The target is glyceraldehyde-3-phosphate dehydrogenase (phosphorylating) from Rhabditida.

Target sequence: MSKPKVGINGFGRIGRLVLRAAVEKDTVEVVAVNDPFINIDYMVYMFKYDSTHGRFKGDVHAEGGKLVVSTPGKATHHITVHNSKDPSEIAWSADGAEYVVESTGVFTTVEKASAHLKGGAKKVIISAPSADAPMFVMGVNEDKYDGANNHVISNASCTTNCLAPLAKVIHFYSRC

Starting binder sequence: GRESAVEREARAAFRNFKQRFGNLMKNRGKMSEEEFERRLRDLFAMIDRIPDEDEEVGERFYKLMNDDPEFKRQLKRLR

The two are predicted to dock like this:
């Protein structure tokens, strides 16, 4: 079975946490990242020299407009970089991203986060509390998830433990 | 107004960051690589704190950083 393909919106502290966890655990394939303000060259150094999570122990570099990230013994992620300010203009489907993690803290309502669906994302996971998106926490209420009607959800957290729950959330929702 | 205050604060923060980054790069040869990387991580923590305190200031800070040719040249020297 292929790994779920994920896009990440935002390359601040939370987006870098999501990417780091994804490449270290290698349970999803990160295919795209968007940040309107941080270009690819700065992404390399911000990720490599991350003050919150320490020096990244794998390899990170820019090649051919892609962020290339790996950890020892794990698959290499070739990540298309977008620099769009408008989430509706991010062509997630062109990169094959089916799940988008909304990590900016700006698009935290269903209406705002749904802009990613216009770019071809099939599910959007807000990595923060949301005023109106259904909130699902693995081990608490995942049984209330309705895949036919829940296309924008919140995982309730913008903290350091996001990817283990995120991978479980993506796996759970891909079976529904 | 508010936009003008954001620009002033972002420009001041970027000047401070750029000066500290330049000084760190100038002195790289006078410290171990481990110490240099520690100081570099501390300096990049500014990049995270600015948007934590004021999102608009953070956005303008990143724009100033992206548009500054001198900083771009210095950043290439980190390779």

All structures and outcomes below were computed predictions, not laboratory measurements.

## Mutant 1: R41M

Arg41, in the binder's second helix, lay against the target's Tyr49 and Ser51. Swapping it for methionine brought a predicted gain, and the swap was kept. Met41 retained both contacts and added the target's Gly54 and Arg55. An uncharged side chain probably settled more easily beside that positive arginine.

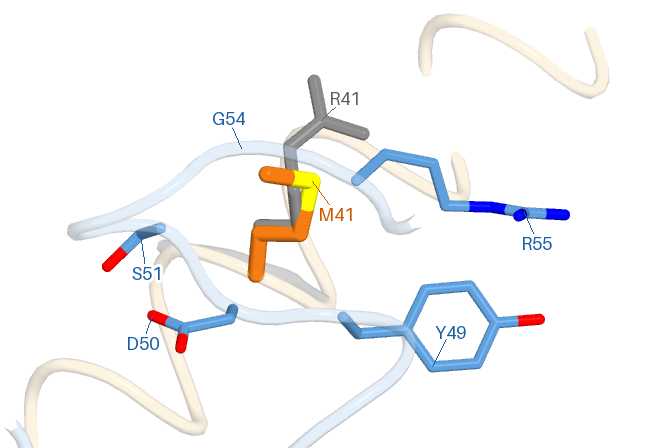
R41M, with the old side chain in gray, the new one in orange, and target residues including Tyr49 and Arg55 in blue. The close-ups each come from a single predicted structure, whose polar contacts are dashed; some don't hold up in repeat predictions, and the text doesn't count them.

## Mutant 2: Y62F

In the binder's third helix, Tyr62 rested on the target's Phe37 and Ile38. Phenylalanine left the score about level and was not adopted. It kept both contacts, suggesting that the hydroxyl added little against these nonpolar partners.

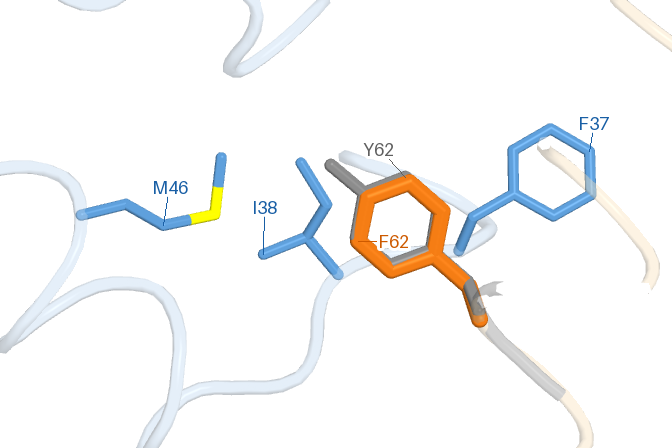
Y62F, with target Phe37, Ile38 and Met46.

## Mutant 3: E55L

Glu55, also in the third helix, only grazed the target's Val106. Leucine made no appreciable predicted difference and was set aside. It found no lasting contact, so the position probably lay too far out to matter.

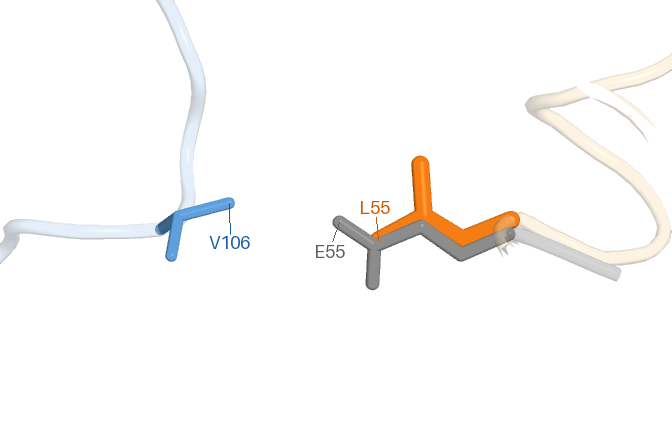
E55L, with target Val106.

## Mutant 4: E59M and F71I

The binder's Glu59 touched target Phe37 and formed a salt bridge with target Lys85, while Phe71, in its fourth helix, leaned on target Tyr42. The double mutant was a far poorer predicted binder. It could not be placed reliably on the target. Losing the aromatic ring at 71 may have hurt, but neither swap was tested alone.

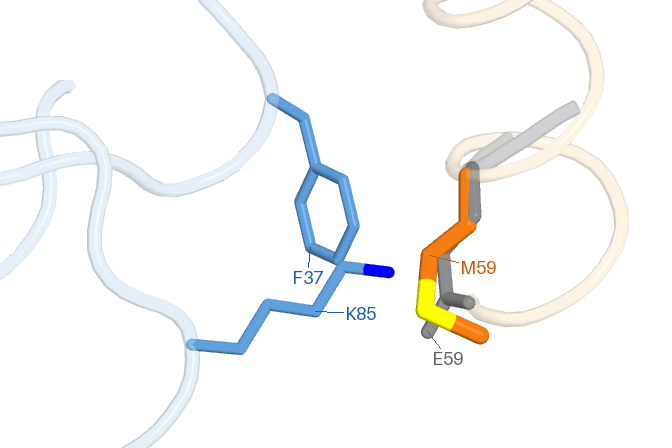
E59M, with target Phe37 and Lys85.

## Mutant 5: F44W and Y62W

Phe44, in the binder's second helix, met the target's Tyr45, Met46 and Tyr49, and binder Tyr62 covered target Phe37 and Ile38. Two tryptophans gave a predicted loss. No dependable pose emerged, perhaps because one or both larger rings crowded the interface.

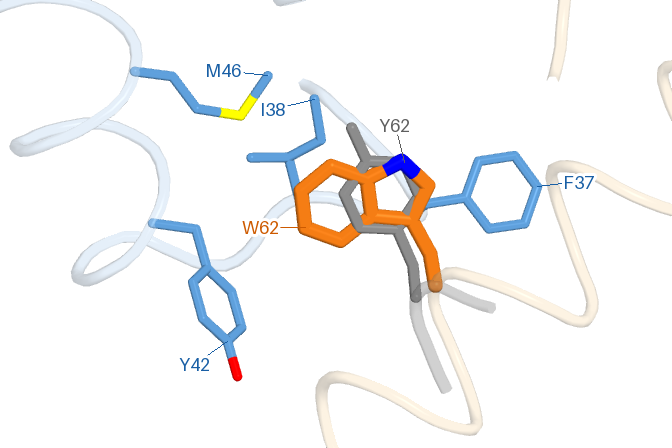
Y62W, with target Phe37, Ile38, Tyr42 and Met46.

## Mutant 6: L40M and L75Y

The binder's Leu40 (second helix) touched target Tyr49, and its Leu75 (fourth helix) touched target Tyr42 and Tyr45. This mutant was inferior by the score. Both positions kept their partners, and Tyr75 also reached the target's Asp41, so the contacts did not explain the loss.

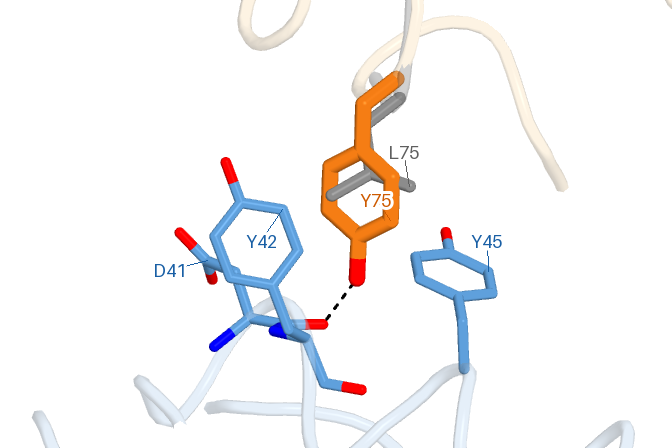
L75Y, with target Asp41, Tyr42 and Tyr45.

## Mutant 7: N66Y

From the binder's third helix, Asn66 made hydrogen bonds to the target's Asn39 and the backbone of its Phe37. Tyrosine caused a large predicted loss. The binder's placement became uncertain, probably because a long ring could not reproduce the bonds of a short amide.

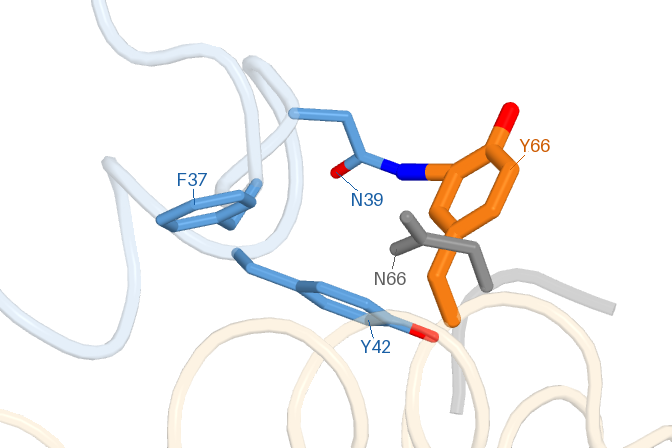
N66Y, with target Phe37, Asn39 and Tyr42.

## Mutant 8: N66M and R79M

Methionine replaced both the hydrogen-bonding Asn66 and the binder's terminal Arg79, which merely brushed target Tyr45. The result was far inferior by the score. Again no pose was trustworthy, and suspicion fell on position 66, where the original residue had been much more engaged.

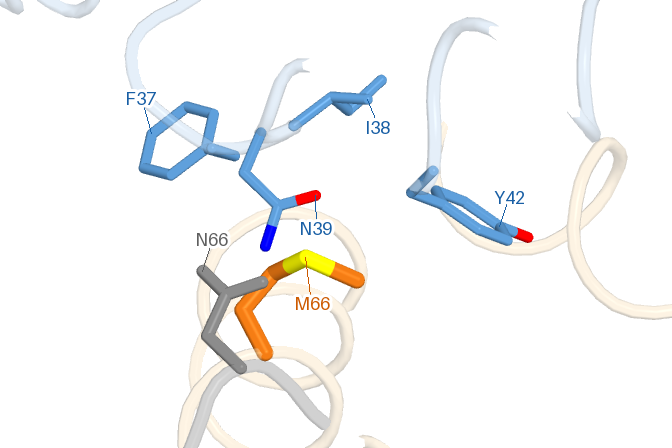
N66M, with target Phe37, Ile38, Asn39 and Tyr42.

## Mutant 9: N66M

Here the only swap was at Asn66, the binder's link to target Phe37 and Asn39. This too was a much poorer predicted binder than the best design so far. It lacked a reliable pose, so N66M was damaging even without R79M. Since flexible methionine fared like bulky tyrosine, the lost hydrogen bonds were the likely cause.

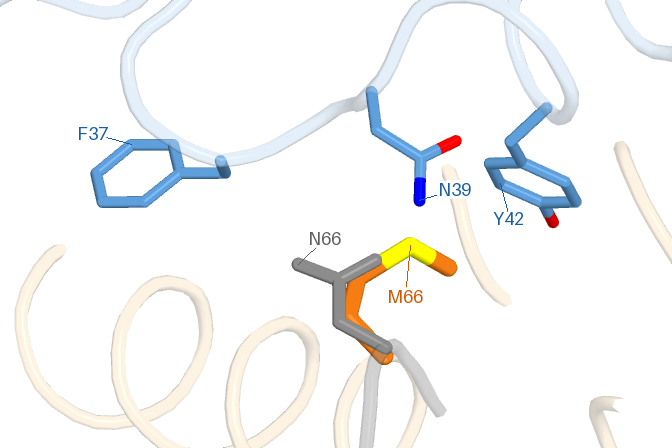
N66M, with target Phe37, Asn39 and Tyr42.

## Mutant 10: L75F

The binder's Leu75, which lay against target Tyr42 and Tyr45, became phenylalanine. A large predicted gain followed, making this the best design so far, with Met41 and Phe75. The partners were unchanged, but a flat ring probably fitted the two tyrosines more closely. Mutant 6 had also put a ring here, though with a hydroxyl and a second swap.

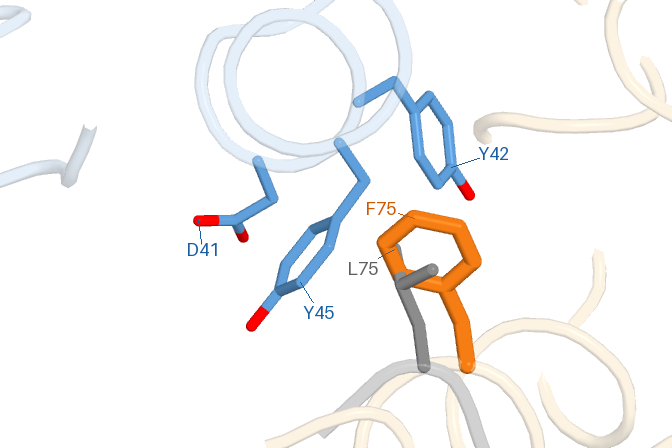
L75F, with target Asp41, Tyr42 and Tyr45.

## Mutant 11: L40A

The binder's Leu40, resting on target Tyr49, was shortened to alanine. The mutant was a poorer predicted binder. Ala40 still touched Tyr49, but a methyl group presumably covered less of the ring. Binder Phe44 also lost contact with target Met46.

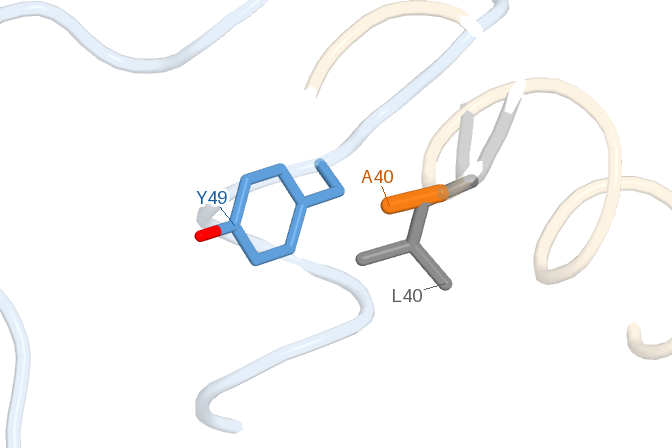
L40A, with target Tyr49.

## Mutant 12: F44A and E59Q

Before these swaps, the binder's Phe44 contacted target Tyr45, Met46 and Tyr49, and its Glu59 contacted target Phe37. The pair proved superior by the score, and both were carried forward. Ala44 gave up Tyr49 but kept the other two, while Gln59 stayed on Phe37. The backbones of binder Ala44 and Leu40 gained hydrogen bonds to target Tyr45, and binder Tyr62 reached target Tyr42. Removing the ring may have let the helix approach Tyr45, although neither swap could be credited alone.

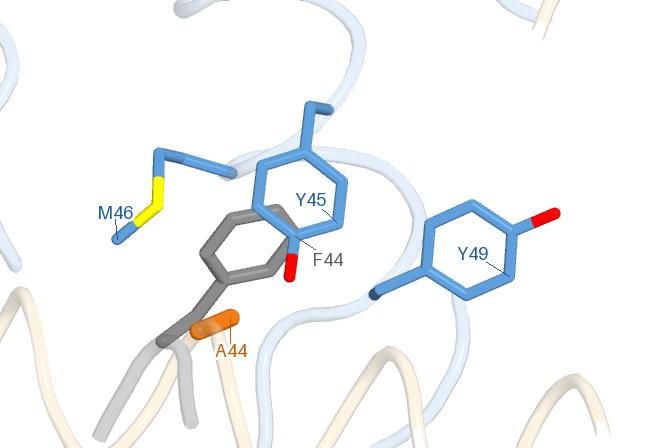
F44A, with target Tyr45, Met46 and Tyr49.

## Mutant 13: E37D

Glu37, in the binder's second helix, touched target Tyr49 and formed a salt bridge with target Arg55. With aspartate the prediction was essentially unchanged, and glutamate stayed. Asp37 preserved both interactions, suggesting that either acid could reach.

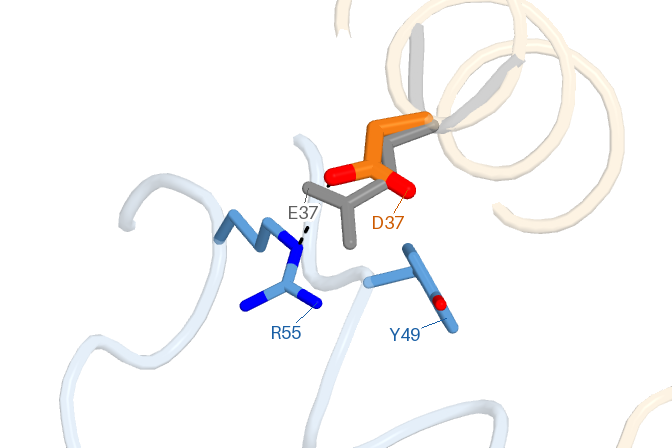
E37D, with target Tyr49 and Arg55.

## Mutant 14: L43F and F75Y

The binder's Leu43 (second helix) scarcely reached target Tyr45, whereas its Phe75 lay against target Asp41, Tyr42 and Tyr45. Together the swaps produced a large predicted loss. Phe43 remained marginal. Tyr75 hydrogen-bonded to the backbone of Asp41 but left Tyr42, and binder Ala44 lost its hydrogen bond to Tyr45. The hydroxyl may have drawn the ring out of place, but both mutants containing Tyr75 carried another swap, leaving the blame uncertain.

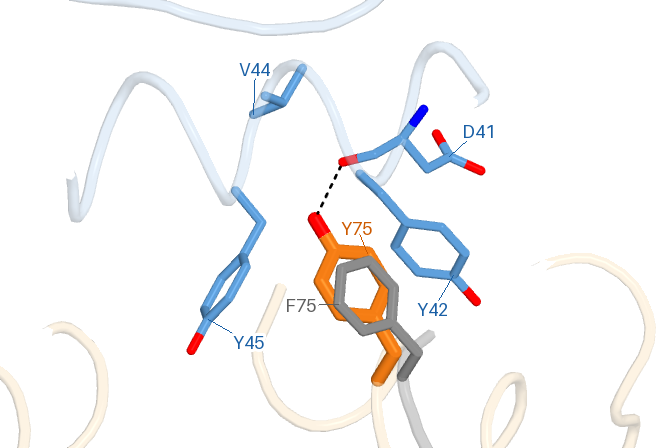
F75Y, with target Asp41, Tyr42, Val44 and Tyr45.

## Mutant 15: K72R and F75L

Lys72, in the binder's fourth helix, skimmed target Tyr42 and became arginine, while Phe75, on target Asp41, Tyr42 and Tyr45, reverted to leucine. The combination was inferior by the score. Arg72 touched target Asn39 and formed a salt bridge with Asp41, and Leu75 kept the same partners, but binder Met65 lost its backbone hydrogen bond to Tyr42. Given mutant 10, the missing ring probably outweighed the new salt bridge.

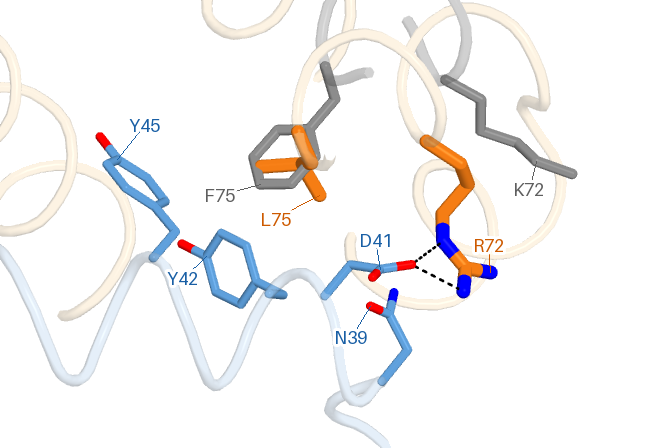
F75L and K72R, with target Asn39, Asp41, Tyr42 and Tyr45.

## What the predictions favored

The best design overall was mutant 12, carrying R41M, F44A, E59Q and L75F. It was a far better predicted binder than the start, with a confidently modelled interface.

Final binder sequence: GRESAVEREARAAFRNFKQRFGNLMKNRGKMSEEEFERRLMDLAAMIDRIPDEDEEVGQRFYKLMNDDPEFKRQFKRLR

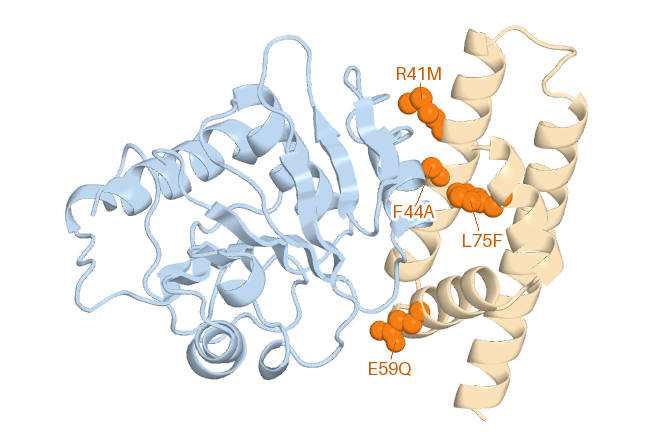
The final complex, with the target in pale blue, the binder in pale orange and the changed side chains as orange spheres.

The predictions favored nonpolar packing around the target's Tyr42, Tyr45 and Tyr49. On the binder, this meant phenylalanine at 75, methionine at 41 and leucine rather than alanine at 40, with Phe71 retained against target Tyr42. Tyrosine or phenylalanine at 62 suited the target's Phe37 and Ile38, and a small Ala44 was favored in combination with Gln59.

Among the binder's polar residues, Asn66 appeared critical, bonding to target Asn39. Either acid served at 37 opposite target Arg55, while the untested Asp48 and Asp52 paired with target Arg16 and Arg13, respectively.

The predictions argued against replacing Asn66 with tyrosine or methionine. Less certainly, since these came in paired swaps, they disfavored tryptophan at 44 or 62, isoleucine at 71 and tyrosine at 75.